# Side-chain replacements in a nanobody designed against a folate-pathway pyrophosphokinase

The target is 2-amino-4-hydroxy-6-hydroxymethyldihydropteridine pyrophosphokinase from Aquificaceae, an enzyme of folate biosynthesis. The site comprises a helix bearing both aliphatic and acidic residues, a neighbouring strand and loop, and the C-terminal tail.

Target sequence: MATVYLGLGSNVGDRISYILKAIEKLEEFLEIEKISTVYESKAWGFENQGNFLNFVLKAKTSLLPQELLLKIKKVEKEVGRKERFKWGPREIDIDILLYKDEVIRTKLLKVPHPFLEKRDFFVYPLLEIEPNVIHPIYRKPLKEFKPENTLKPFCCILKV

Starting nanobody (VHH, 123 residues): QLQLQESGPGLVKPSETLSLTCTVSGGSIITRVSAWGWIRQPPGKGLEWIGHIDYRGRTYYNPSLENRVTISVDTSKNQFSLKLSSVTAADTAVYYCARMIKFVGGGLIVGVRGQGTLVTVSS

Computed backbone of the complex, before any changes:
């Protein structure tokens, strides 16, 4: 069983519903162990988009990296992701952030995610669930990268 | 596809115990990030969280219900249940069972819910 970290995001429509559906679909083939706080962040790329809801989850899988990618792409389609322009609005995005401590660079798959250490919506939610994680390429703690943090915890969660 | 369905009596006499069962289908009740809980909506009022149970069997209850609440899980039937003792007319409400997703920061998001069942407390 491999430990994996996925980044999820949604910035169009009923963002909470898309996130919940994605979690349900991912559970069909992943053993989800932890989910970070859901954060609100500004969209990258096309600036007149709505804000993202973003979070990171930790899971265990028996799938190989390419098999995991294929399953994730199927989940994105099943949740209702529409093909749009690059950096456009997304019903759901699911990114592989880490696959164990492996470095994978193929035409179809880059792991660690190329922007892992550069995006507040990847770094800070991942550190919330794994404070001591090491970046496999730079071989230093992810906590040392410190991109500008614009995240706000998303309200409208039942507080108990 | 995960589905939840409430079942139980729609009429309960004052001072007796309200008892409901939620049957979960299309997925397992045993997951690390899920909690299973009960919410109610009294007539003309907003939603009120009653309580939930996590995968380890720990229970969390609304303090306003003064320990009248018991939530339990039967993993062999893929069900969880609510018992609310010593009911009064104030406990008349639509009762929903729900899957709740737990986040590391301590919050919950209510996910899939049942359709709800009206429970009336009346002589």
């Amino acid at each position: 069983m491999a430990t994996v970290y996925l980044g999820l995001g949604s910035n169009v429509g009923d963002r909470i519903s898309y996130i919940l559906k994605a979690i349900e679909k991912l559970e069909e083939f992943l053993e989800i162990e932890k989910i970070s706080t859901v954060y609100e962040s500004k969209a990258w790329g096309f600036e007149n988009q709505g804000n993202f809801l973003n979070f990171v989850l930790k899971a265990k899988t028996s799938l190989l990296p390419q098999e995991l990618l294929l399953k994730i792409k199927k989940v994105e389609k099943e949740v209702g992701r529409k093909e749009r322009f690059k950096w456009g609005p997304r019903e759901i995005d699911i990114d592989i952030l880490l696959y164990k401590d492996e470095v994978i660079r193929t035409k179809l798959l880059k792991v660690p995610h190329p922007f892992l250490e550069k995006r507040d919506f990847f770094v800070y939610p991942l550190l919330e669930i794994e404070p001591n994680v090491i970046h496999p390429i730079y071989r230093k703690p992810l906590k040392e990268f410190k991109p500008e943090n614009t995240l706000k915890p998303f309200c409208c969660i039942l507080k108990v | 596809q995960l589905q939840l369905q409430e079942s139980g009596p729609g009429l309960v006499k004052p001072s007796e115990t309200l008892s409901l069962t939620c049957t979960v289908s299309g997925g397992s009740i045993i997951t690390r990030v899920s909690a299973w809980g009960w919410i109610r909506q009294p007539p003309g009022k907003g939603l009120e969280w009653i309580g939930h149970i996590d995968y380890r069997g720990r229970t969390y209850y609304n303090p306003s219900l003064e320990n009248r609440v018991t939530i339990s899980v039967d993993t062999s039937k893929n069900q969880f249940s609510l018992k609310l003792s010593s009911v009064t007319a104030a406990d008349t409400a639509v009762y929903y069972c729900a899957r709740m997703i737990k986040f590391v920061g301590g919050g919950l998001i209510v996910g899939v819910r049942g359709q709800g069942t009206l429970v009336t407390v009346s002589s």

All structures and outcomes here are computed, and none rests on a binding measurement. Numbering is sequential along each chain, and residues belong to the binder unless labelled as the target's. Each variant is made from, and compared with, the best design so far, called the working design.

## CDR2 and the central stretch of CDR3

The first variant combines H52L in CDR2 with K102M in CDR3, where the original residues only graze target V160 and I35, respectively. Versus the working design, it is predicted to bind about equally well, and it is not kept. Both new side chains remain just as peripheral, which probably explains the tolerance.

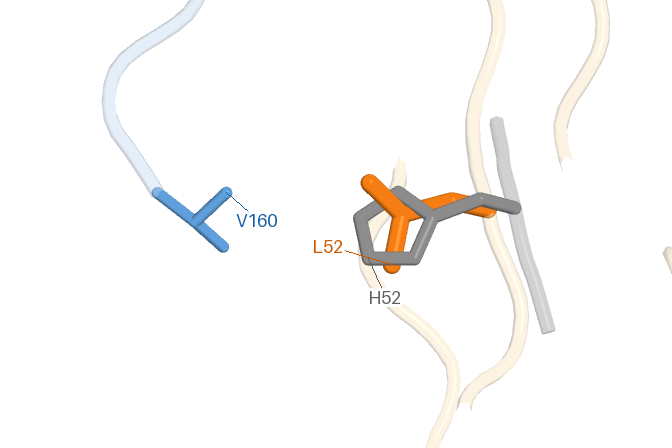
H52L is shown beside target V160, with the old side chain gray, the new one orange and the target blue. Here and below, any dashes link polar atoms that lie close in one sampled model; the text goes by what most predictions agree on, which may be fewer bonds.

V104G removes a side chain that lies against target K34, E128 and I129, at a position whose backbone hydrogen-bonds to that of target I35. Predicted binding improves, and the replacement is carried forward. G104 pairs with the backbones of target I35 and S36 and also bonds to target T37, while I101 gains target L20 and F103 gains target I23 and F55. The β-branched valine may have kept the loop from settling against the strand.

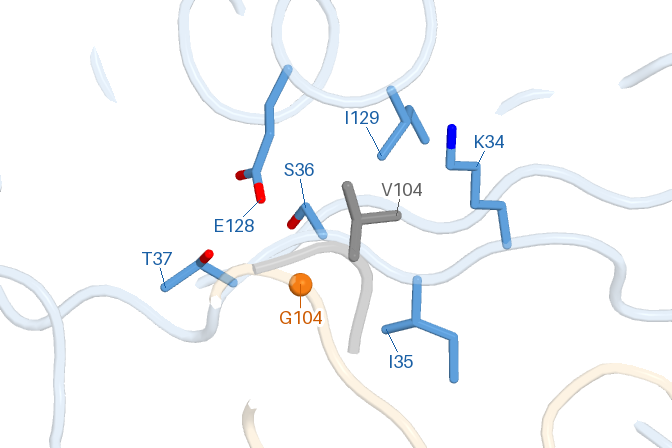
V104G is shown with target K34 to T37, E128 and I129.

F103Y adds a hydroxyl to the ring seated among target I23, I35, V38 and F55, and G111A enlarges a residue that skims target L20. All told, this variant is expected to bind far more weakly. No reliable pose emerges. Burying a hydroxyl in a nonpolar pocket is plausibly costly, although the alanine may also contribute.

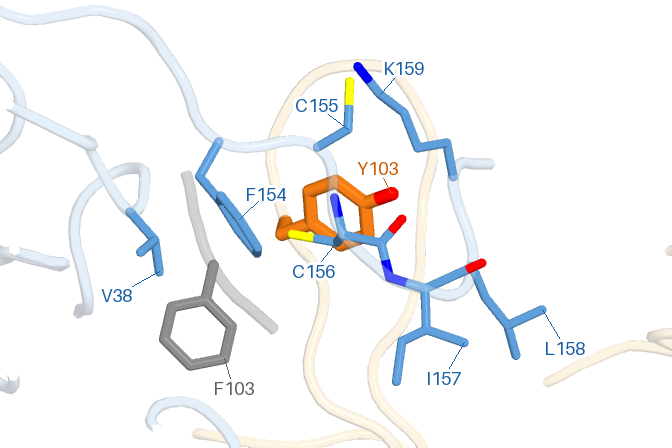
F103Y is laid onto the earlier design's pose, near target V38 and F154 to K159.

M100K replaces a methionine with no persistent contact, and G107H a glycine at the edge of target C156 and L158. The pair is classed as strongly affinity-reducing in the prediction. The binder cannot be placed with confidence, so no contacts separate the effect of the new charge from that of the added bulk.

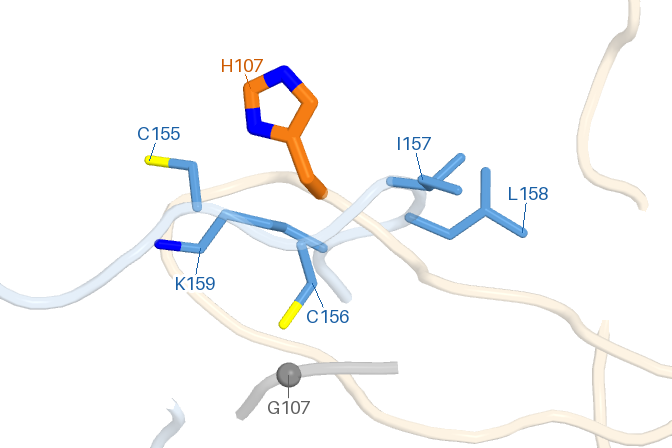
G107H is laid onto the earlier design's pose, beside target C155 to K159.

G107L changes that same glycine alone. Compared with the working design, it is modelled to bind far worse. The leucine meets target L20 and I23 on the helix, while I101 loses target L20 and H52 loses target V160. A large side chain here appears to force a different seating of the loop.

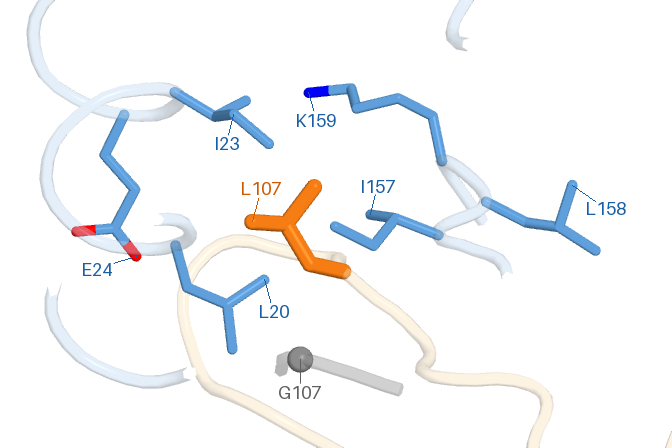
G107L is shown with target L20, I23, E24 and I157 to K159, with the old binder laid onto the new pose.

G104S alters the glycine bonded to target I35, S36 and T37, and I109L reshapes a side chain resting on target I16, L20 and C156. Computed binding deteriorates. Of those partners, S104 retains only target I35, and L109 loses target C156. G105 gains a bond to target E128, but F103 leaves target F55. Either replacement could have loosened the fit.

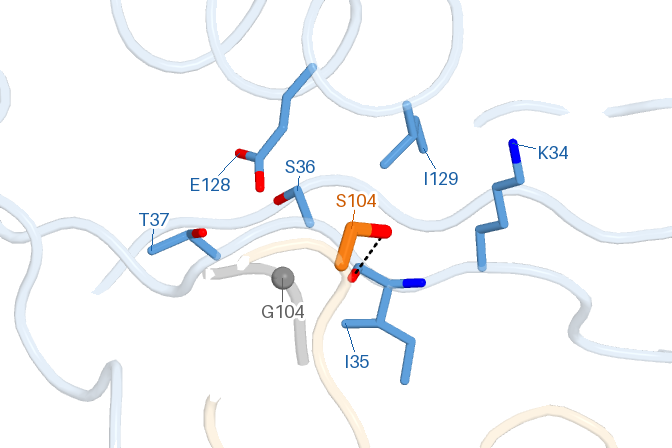
G104S is shown with target K34 to T37, E128 and I129.

## CDR1 and CDR3 along the target's helix and strand

T31N and V33I both lie in CDR1, where T31 scarcely reaches target E27 and V33 covers target I32 to I35. Overall, the variant is predicted to bind more strongly, and it becomes the working design. N31 hydrogen-bonds to target E27, I33 keeps all of valine's partners except target K34, and I101 gains target I23. An amide donor suits a carboxylate and isoleucine may fit the strand more snugly, but their contributions are not separated.

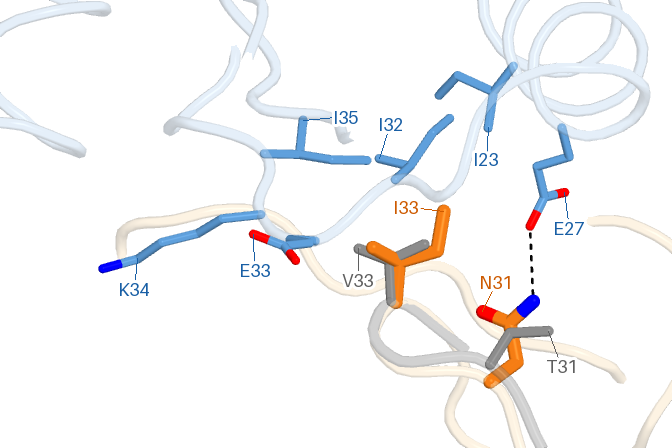
V33I and T31N are shown with target I23, E27 and I32 to I35.

G105L replaces a glycine whose backbone bonds to target T37. It is classed as roughly neutral for predicted affinity and is not adopted. The leucine finds no lasting partner, and both positions 104 and 105 lose their bonds to target T37. Those bonds may be dispensable, or a new contact between F103 and target I19 may compensate.

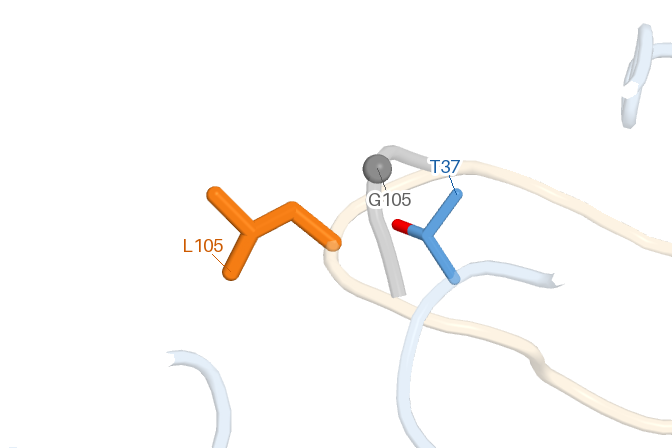
G105L is shown beside target T37.

G106F and G111L enlarge two glycines, the first without a stable contact and the second just reaching target L20. Against the working design, the pair is expected to bind worse. F106 meets target T37, P153 and I157, and L111 rests on target L20, but I101 loses target I23 and the backbone bonds to target T37 disappear. The added nonpolar contact may come at the expense of loop geometry.

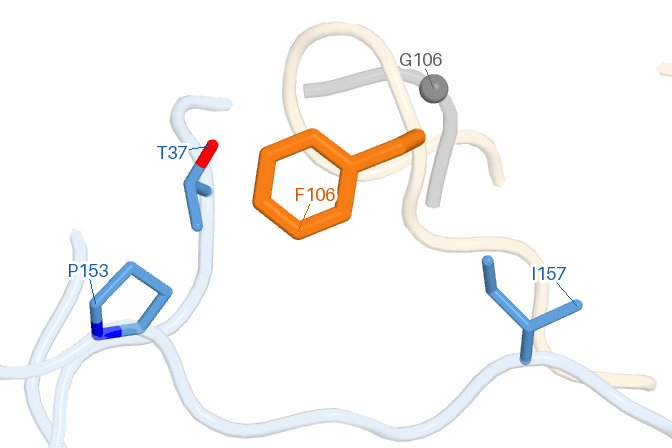
G106F is shown with target T37, P153 and I157.

R99H removes a salt bridge to target E27, and V112H replaces a valine that brushes target E24. Modelled binding deteriorates sharply. The binder adopts a different pose, with H99 on target L20 and H112 bonded to target D14 and lying against target I16. Histidine is shorter than arginine and mostly uncharged, so loss of the salt bridge is a plausible cause, though it is not tested alone.

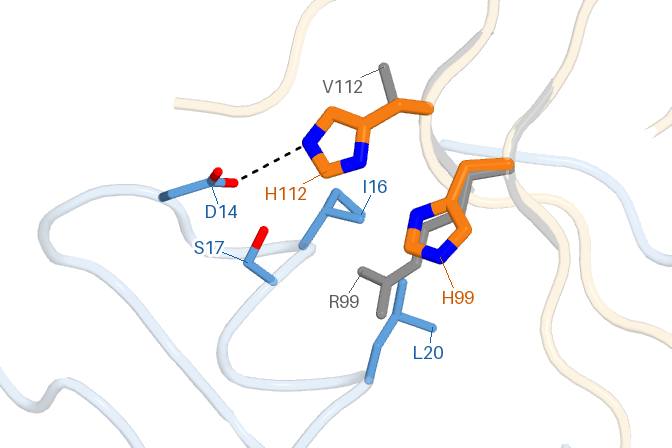
R99H and V112H are shown with target D14, I16, S17 and L20, with the old binder laid onto the new pose.

L108W enlarges a side chain that leans on target L158. On balance, the variant is predicted to bind much as before, and leucine stays. W108 makes a backbone pairing with target I157, which I109 now also contacts, while I101 loses target I23. These changes may roughly cancel.

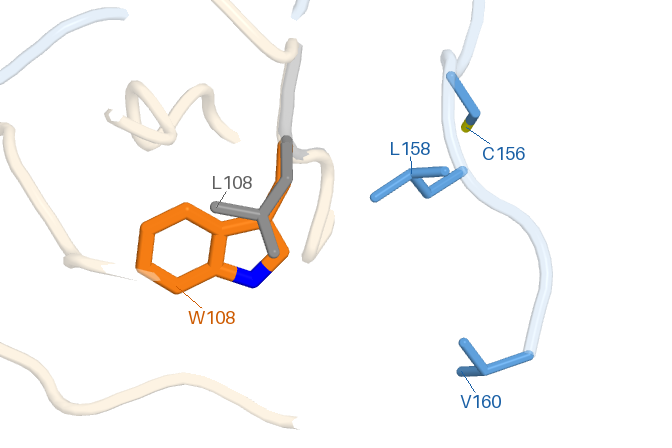
L108W is shown with target C156, L158 and V160.

G104Q puts a long polar side chain on the glycine bonded to target I35, S36 and T37. The prediction is approximately affinity-neutral, and glycine stays. Q104 keeps the bonds to target I35 and T37 and lies against target S36 and E128. There is evidently room for a side chain here, suggesting that backbone geometry matters more than size.

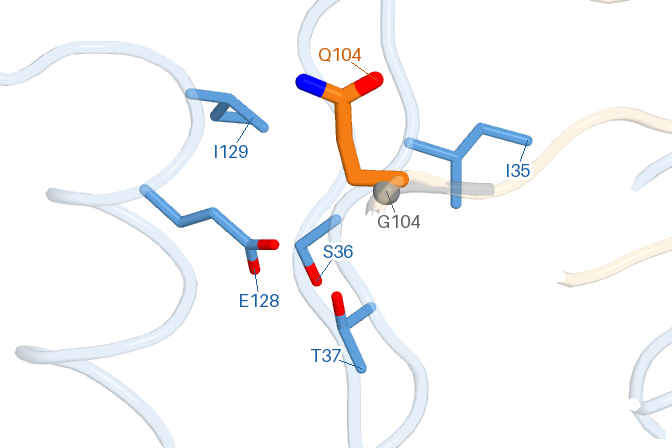
G104Q is shown with target I35 to T37, E128 and I129.

N31H changes the hydrogen-bond partner of target E27, and K102Y a lysine in marginal contact with target I35. Relative to the working design, the variant is computed to bind worse. H31 keeps the bond and Y102 stays marginal. I101 loses target I23, but that also happens with the neutral L108W, so the contacts do not explain the decline.

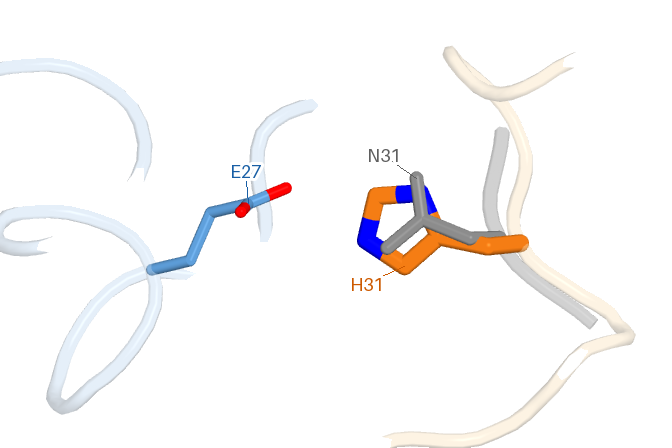
N31H is shown beside target E27.

I33M replaces the branched side chain lying on target I32, E33 and I35. Predicted binding falls steeply. Methionine retains those partners and adds target K34, while I101 again loses target I23. These contacts hardly account for so large an effect, although a flexible chain may fit less well than a compact, β-branched one.

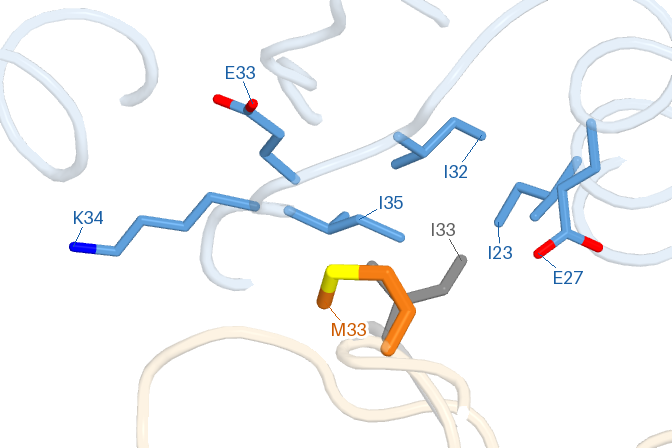
I33M is shown with target I23, E27 and I32 to I35.

## CDR3 and the target's tail

M100W enlarges a residue that now rests on target L158, and V112K places a positive charge where valine brushes target E24. Taken together, they are expected to strengthen binding, and both enter the working design. W100 keeps target L158 and hydrogen-bonds to the backbone of target K159, and K112 forms a salt bridge with target E24. L108 and I109 also engage target K159. Charge pairing and a firmer hold on the tail may each contribute.

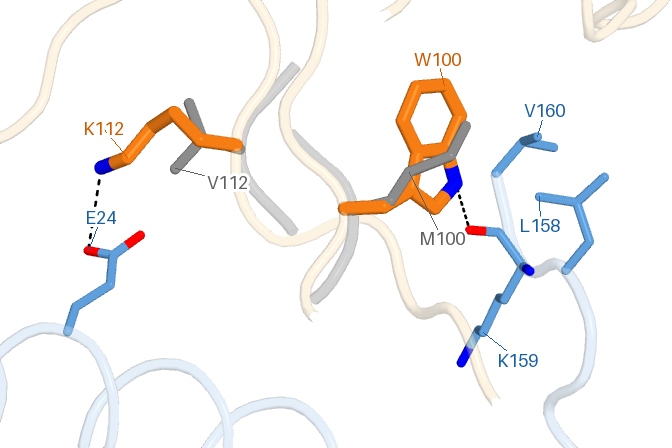
M100W and V112K are shown with target E24 and L158 to V160.

G107I replaces a glycine lightly touching target C156 and I157. It is classed as reducing predicted affinity. The isoleucine makes no sustained contact, W49 and W100 both lose target L158, and the bond from W100 to target K159 breaks. As with leucine, bulk here seems to disturb contacts elsewhere.

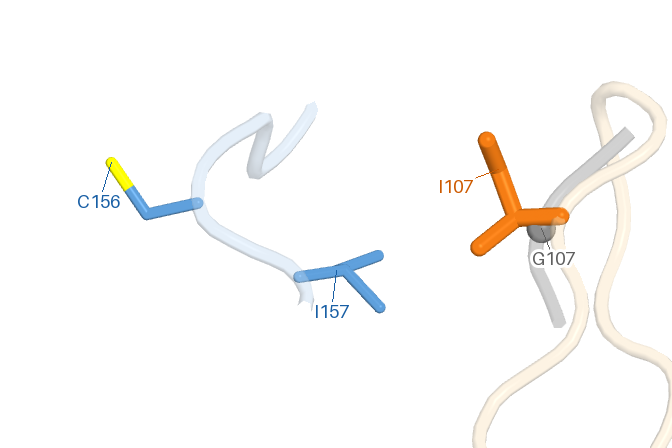
G107I is shown with target C156 and I157.

G104P removes the backbone NH of the residue bonded to target I35, S36 and T37, and K112V removes the salt bridge to target E24. Versus the working design, the variant is predicted to bind far worse. P104 touches the same three residues without hydrogen bonds, V112 only grazes target E24, and F103 loses target I19 and I23. Lost backbone pairing and lost charge pairing are both likely costs.

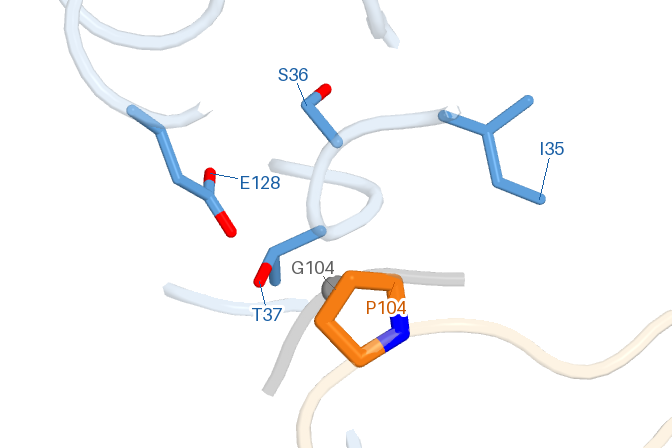
G104P is shown with target I35 to T37 and E128.

## The interface as a whole

The best design carries T31N, V33I, M100W, V104G and V112K. It is predicted to bind far better than the starting nanobody, and its interface is modelled with confidence.

Final sequence: QLQLQESGPGLVKPSETLSLTCTVSGGSIINRISAWGWIRQPPGKGLEWIGHIDYRGRTYYNPSLENRVTISVDTSKNQFSLKLSSVTAADTAVYYCARWIKFGGGGLIVGKRGQGTLVTVSS

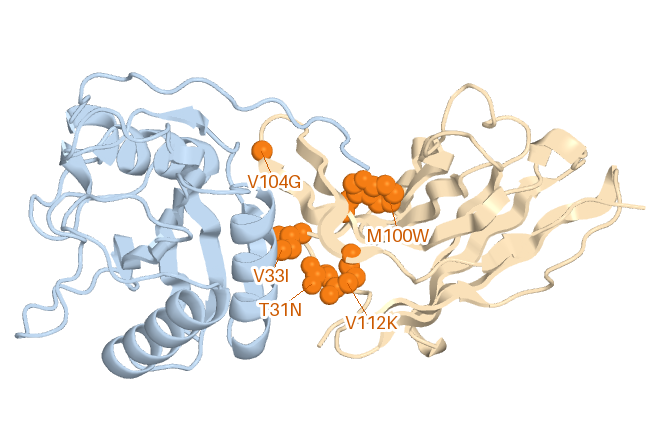
The final complex is shown with the target pale blue, the binder pale orange and the side chains that differ from the start as orange spheres.

The predictions favor a nonpolar centre supplied by CDR3, with F103 among target I19, I23, I35, V38 and F55, and the aliphatic I101 and I109 on the helix. Beside it, they favor partners for the helix's acidic residues: R99 and N31 for target E27, and K112 for target E24. The strand suits a β-branched side chain at binder position 33 and a backbone free to hydrogen-bond at 104, where glycine and glutamine both serve. The tail is held by W49 and W100 on target L158 and by backbone pairing from L108 and V110.

The predictions disfavor bulk at binder position 107, methionine at 33 and valine at 104. Tyrosine at 103, histidine at 99, proline at 104 and large residues at 106 and 111 also warrant caution, although each appears only alongside another replacement. Extra nonpolar contact tends to bring no predicted gain when it displaces the loop's existing packing and backbone bonds.